Shaping a minibinder against a bacterial cyclic nucleotide-binding domain

A tryptophan stood on a strand at the binding site of the target, a cyclic nucleotide-binding domain-containing protein from Pseudomonadota. Charged residues flanked it, and nearby lay a patch of leucine and tyrosine side chains. The binder was an 88-residue miniprotein. All structures and changes in binding described here were computed, and none was measured.

Target sequence: MTPSITYLHLLRHTPFFTSLETDQLRWVIAHSREWEVRTGGTIASSRQPGDSDGYWVLLDGGWTLRVGDHAVSSRHADPGKWFDQDLLAAQPFALVATEHSYVMHIARAEMDDMVARGFAFGRHLDAGRSLYRAIAQDAAPAPATQ

Starting binder sequence: SPPIVQPLPRFQFVIFRAFSVLKKRPSFRRDAEARRLIRRIERLVHERGWLRNPRIRRLFRRLLRRVRHFPREEQQVLRNLFNEFKAQ

Computed backbone of the complex, before any changes:
């Protein structure tokens, strides 16, 4: 029938979603997909583009983002607990589970709609963007200057 | 070969996610029998036809008895999960 009360409880205690009200959590559940990922599993990579466009959210477990020679590991309470490949400006990347993990995918149009509806993701998005901007700058070729 | 990322049916996902959270609680870390019961349920939930397997209900009841002295929140997660399983 409607979303599991257990699932609602789990999301209420998931750091990315703790600021949402119950009806907003129901909306997230109805407009997302869940994935179980074993240790070492690739969640998203530039070598396998396609239907993974949008936002990945780490619900539990851990992952590492590699961009060139840089790597950042995160758990579900860290700034890197979500990922949007658009923030890497088309740089090659791989997002790989470092332990048995549970992840959610929210398509870009759905995430844009949730933000437009006032879902309180702002502080998590701001913190993650700062992280990803720094990684992208560190991995980018040096600008040409004379 | 690369590991496979596979979507789960939502209620199976809820079961596995709830157990993952509970296994990390100090109460469950200290109780090997409670962890063994969880693992037995997880194995059966991976099998085809798991919703009709009566052993899963028996294991849930054994688990609830085993954890009756655990914090109330942990017991409530298990009770809600079991009630939802029975309603499937």
């Amino acid at each position: 029938m409607t979303p599991s009360i257990t699932y609602l409880h789990l999301l209420r205690h998931t750091p990315f979603f703790t600021s949402l009200e119950t009806d907003q959590l129901r909306w997230v559940i109805a407009h997302s997909r869940e994935w179980e990922v074993r240790t070492g599993g690739t969640i998203a990579s530039s070598r396998q583009p396609g239907d993974s466009d949008g936002y990945w959210v780490l619900l539990d477990g851990g992952w590492t983002l590699r961009v060139g020679d840089h790597a950042v590991s995160s758990r579900h309470a860290d700034p890197g607990k979500w990922f949007d490949q658009d923030l890497l400006a088309a740089q090659p990347f791989a997002l790989v589970a470092t332990e048995h993990s549970y992840v959610m995918h929210i398509a870009r149009a759905e995430m844009d709609d949730m933000v437009a509806r006032g879902f309180a993701f702002g502080r998590h998005l701001d913190a993650g963007r700062s992280l990803y901007r720094a990684i992208a700058q560190d991995a980018a070729p040096a600008p040409a200057t004379q | 070969s690369p590991p496979i990322v596979q979507p789960l049916p939502r209620f199976q996902f809820v079961i596995f996610r709830a157990f993952s959270v509970l296994k990390k609680r100090p109460s469950f870390r200290r109780d090997a029998e409670a962890r063994r019961l969880i693992r037995r349920i997880e194995r059966l939930v991976h099998e085809r036809g798991w919703l009709r397997n009566p052993r899963i209900r028996r294991l849930f009841r054994r688990l609830l008895r085993r954890v009756r002295h655990f914090p109330r929140e942990e017991q409530q997660v298990l009770r809600n999960l079991f009630n939802e399983f029975k309603a499937q």

In the starting model, a short binder strand lay against target W35, the binder's first helix covered target Y7, L10, L59 and Y102, and its fifth helix met target S4, I5, T6 and H9. Each variant was built on the best design so far, called the baseline, and compared with it.

With A to I at position 18, the model suggested that the binder would bind far less avidly. In the first helix, A18 had only grazed target T6 and L10, whereas isoleucine rested against both. Elsewhere, binder R17 lost its hydrogen bond to target T14. Isoleucine branches close to the backbone and may have sat awkwardly in the helix, though the contacts did not settle the cause. The edit was dropped.

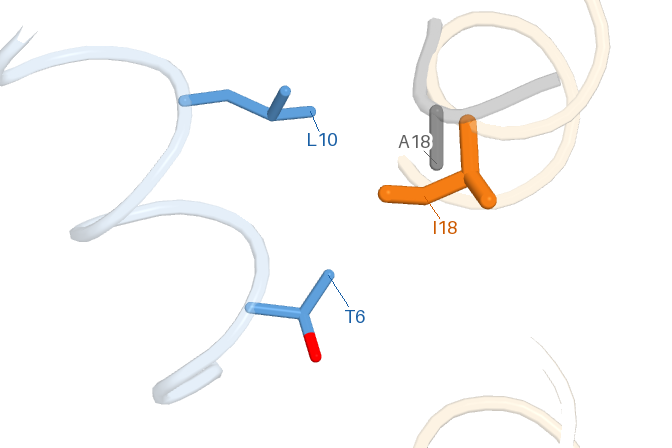
A to I at position 18 beside target T6 and L10, with the old side chain gray, the new one orange and target residues blue. These views use one predicted model apiece and draw its polar contacts as dashes; the text counts only contacts that most of the models share.

The modeled complex suggested that F to L at position 16, together with A to L at position 18, tightened binding. L16 kept the contact that phenylalanine had made with target Y102, L18 settled against target T6 and L10, and binder F13 gained contact with target W35. Leucine suits helices and may have filled the space at 18 more comfortably than isoleucine, but neither edit could be credited alone. Both entered the baseline.

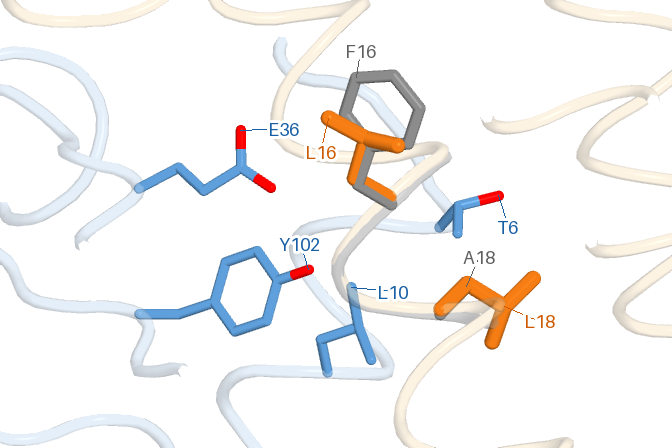
F to L at position 16 and A to L at position 18, with target T6, L10, E36 and Y102.

Once P to E at position 7 was made, binding was expected to increase. Like proline, glutamate lay against target R33 and W35 from the binder's strand, but it added a salt bridge to R33. Binder P2 and I4 also gained contact with target R38, I4 through a backbone hydrogen bond. Removing proline may have let the strand pair more fully with the target. This variant became the baseline.

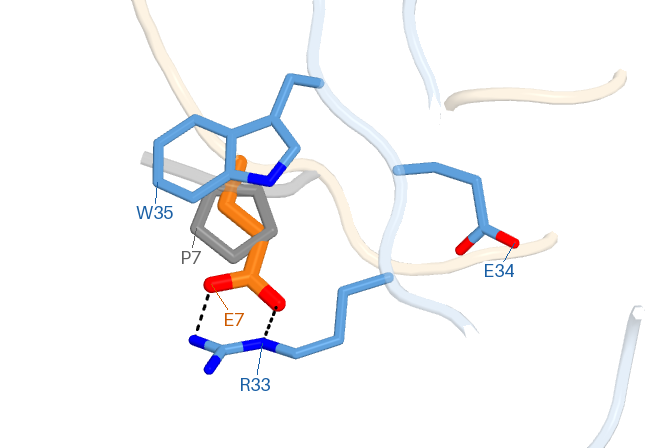
P to E at position 7, with target R33, E34 and W35.

For E to Y at position 84, predicted binding suffered. In the fifth helix, E84 had hydrogen-bonded to target S4 and T6 and to the backbone of I5, a natural role for a carboxylate at the start of a target helix. Tyrosine found no stable contact, and its ring was perhaps too bulky for this polar spot. E84 stayed.

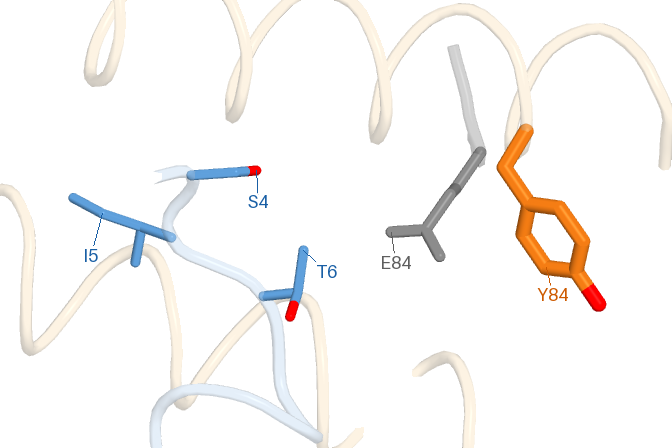
E to Y at position 84, with target S4, I5 and T6.

The edit E to W at position 7 weakened binding in the prediction. Tryptophan still lay against target R33 and W35 but could not form the salt bridge. A large, rigid ring apparently offered nothing extra on this partly charged surface, and E7 was kept.

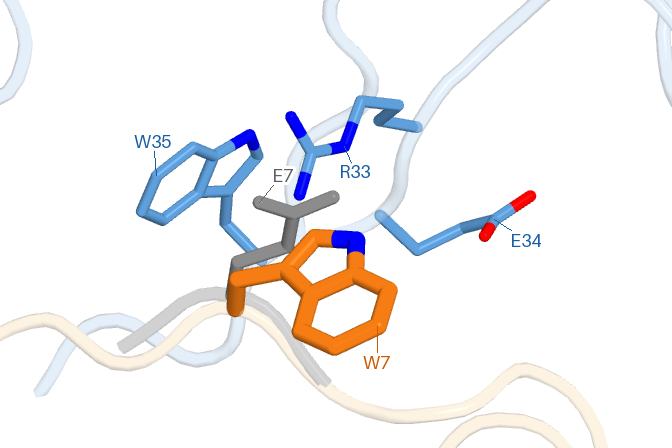
E to W at position 7, with target R33, E34 and W35.

With E to R at position 7, the binder was predicted to bind about as before. Arginine kept the contacts with target R33 and W35, although it replaced the salt bridge with a close approach of like charges. The bridge alone therefore seemed insufficient to explain the preferences here, and a flexible, polar side chain may have mattered more than its sign. The baseline kept E7.

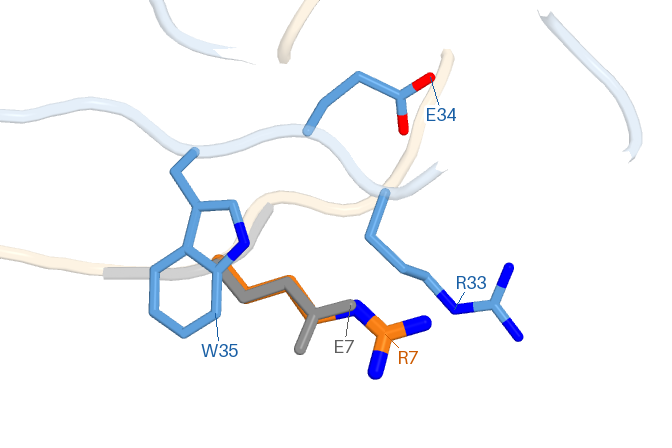
E to R at position 7, with target R33, E34 and W35.

The model suggested that P to D at position 2, combined with L to F at position 18, made little difference to binding. In the binder's opening loop, D2 traded proline's packing against target R38 for a salt bridge, while F18 touched target T6 and L10 as leucine had. Either both edits were neutral or their effects canceled. Neither was carried forward.

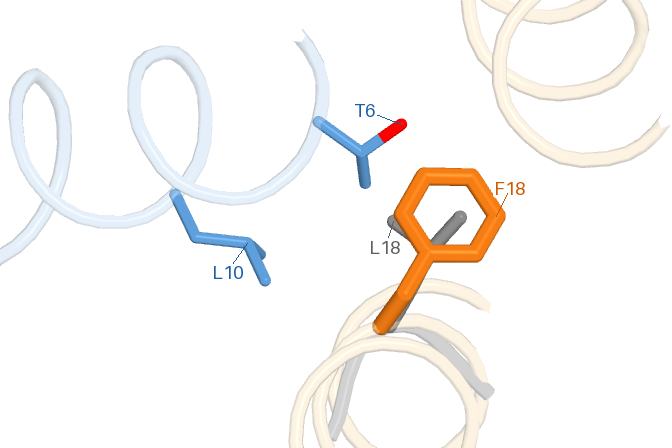
L to F at position 18, with target T6 and L10.

After P to Q at position 2, binding was expected to stay level with the baseline. Glutamine only brushed target R38, so proline's closer contact at this loose end of the chain probably contributed little. P2 remained.

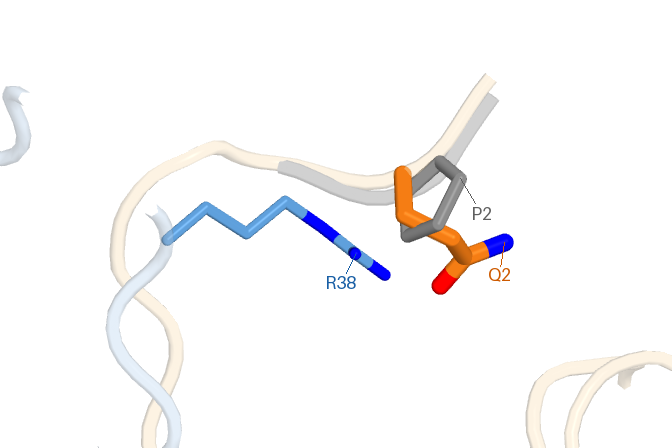
P to Q at position 2, with target R38.

As for P to I at position 2 with L to A at position 51, computed binding was essentially unaffected. Isoleucine leaned on target R38 as proline had, and position 51, in a binder loop, made no lasting contact with the target as either residue. With the contacts unchanged, a level result was unsurprising, and the baseline stood.

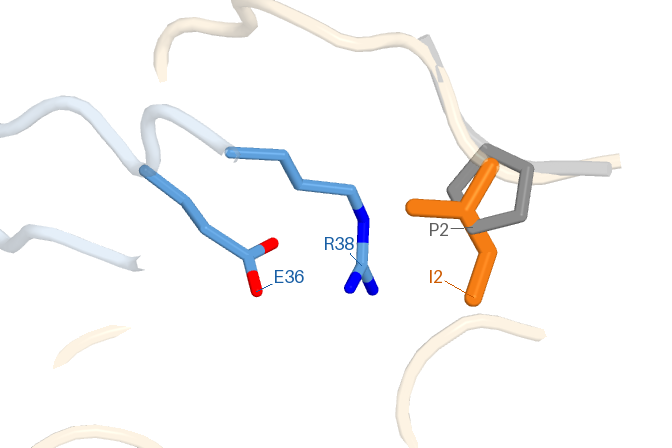
P to I at position 2, with target E36 and R38.

The edit F to Y at position 13 greatly weakened predicted binding. From the first helix, F13 had nestled among target Y7, E34, W35, L59 and Y102. Tyrosine kept most of these neighbors but lost W35, and its hydroxyl gained no hydrogen bond to the target. Burying an unpaired polar group in a snug, largely hydrophobic pocket is costly, which plausibly explained the result. F13 was retained.

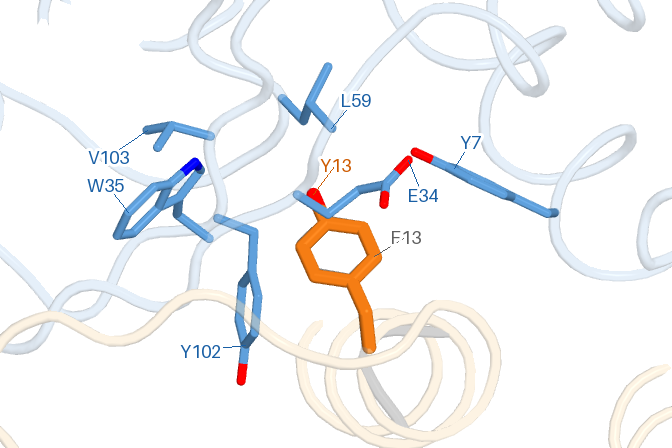
F to Y at position 13, with target Y7, E34, W35, L59, Y102 and V103.

With E to Q at position 84, the binder was expected to bind much as it had. Like tyrosine, glutamine lost the contacts with target S4, I5 and T6, though here binder R17 gained a salt bridge to target D60. That gain may have compensated, or glutamate's hydrogen bonds may have mattered less than they appeared to. Their loss alone could not explain the tyrosine result. E84 stayed.

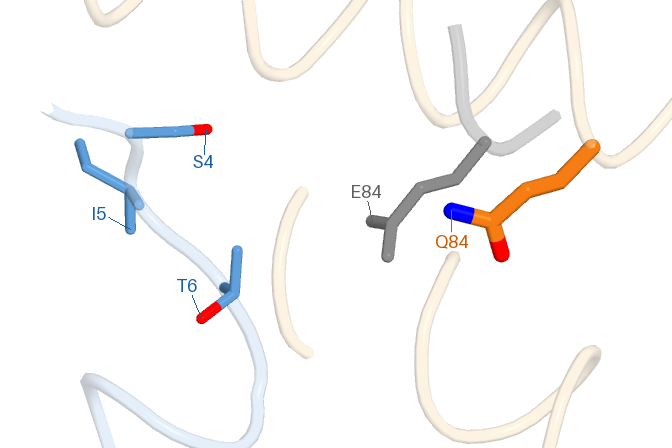
E to Q at position 84, with target S4, I5 and T6.

The modeled complex indicated that L to A at position 8 loosened binding. Just after the binder's strand, L8 had rested on target E36 and formed a backbone hydrogen bond with target E34. Alanine scarcely reached E34, and binder P2 and I4 lost their hold on target R38. The leucine side chain probably steadied the whole extended segment, backbone included. The edit was discarded.

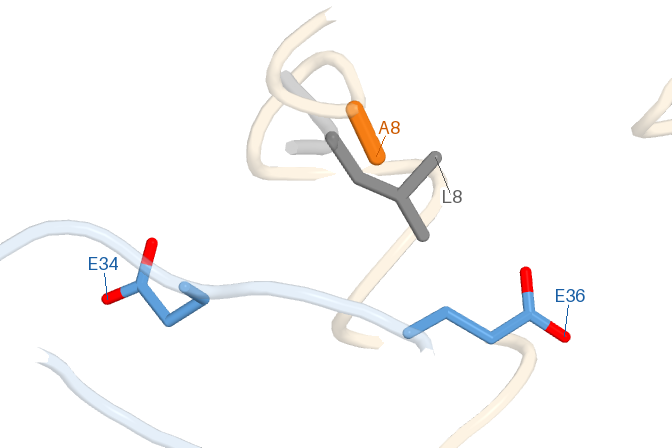
L to A at position 8, with target E34 and E36.

When E to W at position 7 was paired with L to M at position 18, binding was expected to decrease. W7 again gave up the salt bridge to target R33, while M18 kept leucine's contacts with target T6 and L10. The tryptophan edit had already fared worse alone, so it was the likelier cause, and methionine's own effect remained uncertain. Neither was kept.

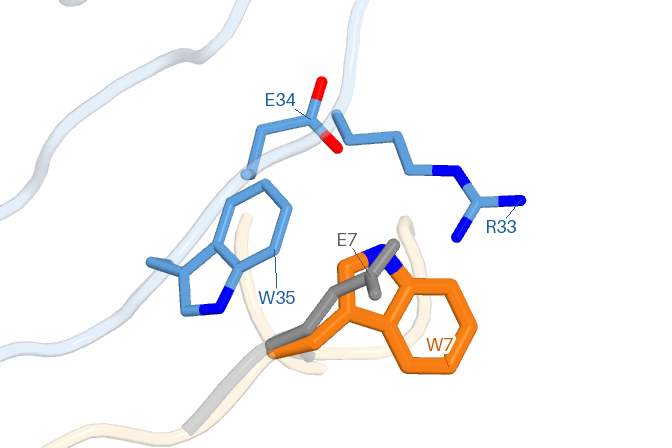
E to W at position 7, with target R33, E34 and W35.

In the case of R to F at position 17, predicted binding improved. R17, in the first helix, had lain across target L10, L59 and Y102, with hydrogen bonds to T14 and the L59 backbone. Phenylalanine gave up those bonds, kept the packing and added target Y7 and D60, while binder V21 regained contact with target L10. This mostly hydrophobic patch seemed to prefer a nonpolar side chain to a charged one. F17 joined the baseline.

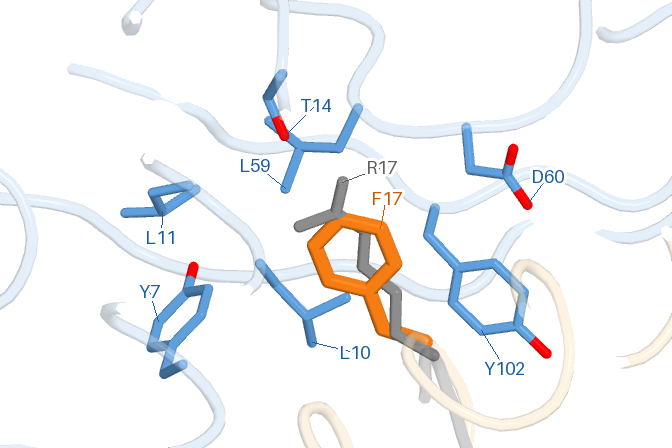
R to F at position 17, with target Y7, L10, L11, T14, L59, D60 and Y102.

The edit N to D at position 80 left modeled binding about as it was. In the fifth helix, N80 had rested on target I5, whereas aspartate only skimmed I5 and T6. The new charge found no salt-bridge partner at this apparently tolerant edge, and N80 remained.

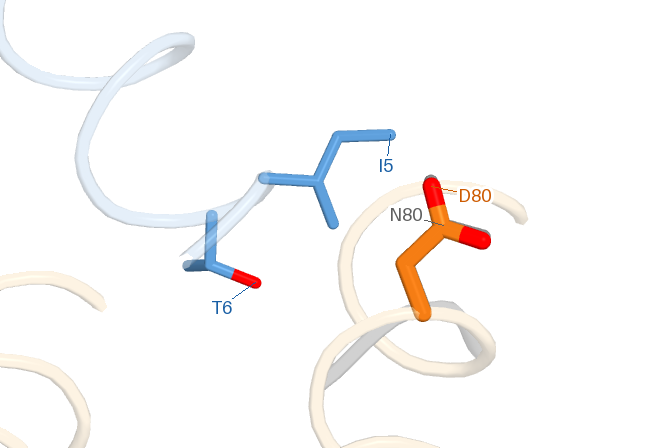
N to D at position 80, with target I5 and T6.

With Q to E at position 6, the binder was predicted to bind roughly as well as before. Both residues paired with target E36 through a backbone hydrogen bond from the binder's strand. Glutamate brought a like charge near E36 without evident penalty, suggesting that the backbone did the work here. Q6 was kept.

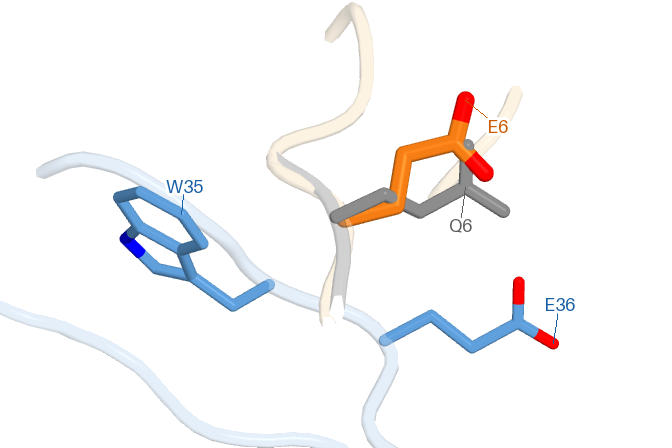
Q to E at position 6, with target W35 and E36.

The model suggested that F to L at position 17 hardly changed binding. Leucine held on to target L10, L59 and Y102 but lost Y7 and D60, and binder V21 slipped off target L10. Nonpolar coverage of the center of the patch therefore seemed more important than the ring's extra reach. The baseline kept F17.

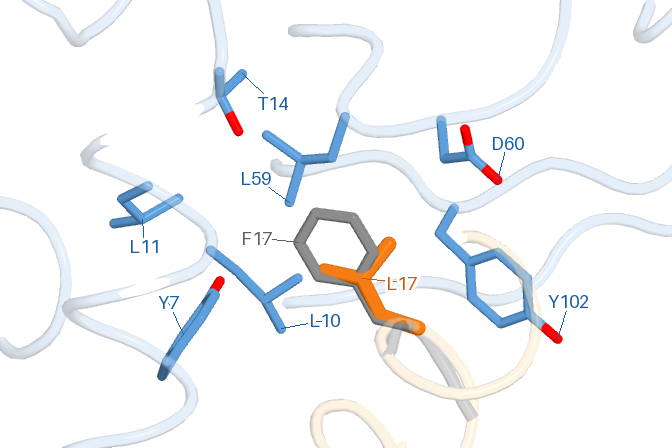
F to L at position 17, with target Y7, L10, L11, T14, L59, D60 and Y102.

The best design overall carried P to E at position 7, F to L at position 16, R to F at position 17 and A to L at position 18. It was predicted to bind far better than the starting design, with a confidently modeled interface.

Final binder sequence: SPPIVQELPRFQFVILFLFSVLKKRPSFRRDAEARRLIRRIERLVHERGWLRNPRIRRLFRRLLRRVRHFPREEQQVLRNLFNEFKAQ

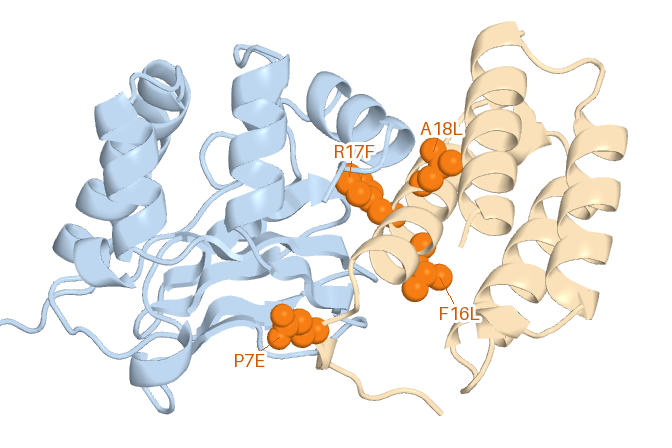
The whole final complex, with the target pale blue, the binder pale orange and side chains that differ from the start as orange spheres.

Taken together, the predictions favored a binder whose first helix presented nonpolar side chains to target Y7, L10, L59 and Y102. They favored phenylalanine at binder position 13, phenylalanine or leucine at 17, and leucines at 16 and 18 as a pair. Binder R10 and K24 bordered this core with salt bridges to target E34 and D60, although neither was varied.

Along the target strand bearing W35, the predictions favored backbone pairing, supported by leucine at binder position 8 and a flexible, charged residue, glutamate or arginine, at 7. Position 84 accepted glutamate or glutamine, and positions 2, 6, 51 and 80 tolerated the edits tried. The choices to avoid, as modeled, were above all tyrosine at 13 and isoleucine at 18, followed by tryptophan at 7, alanine at 8 and tyrosine at 84.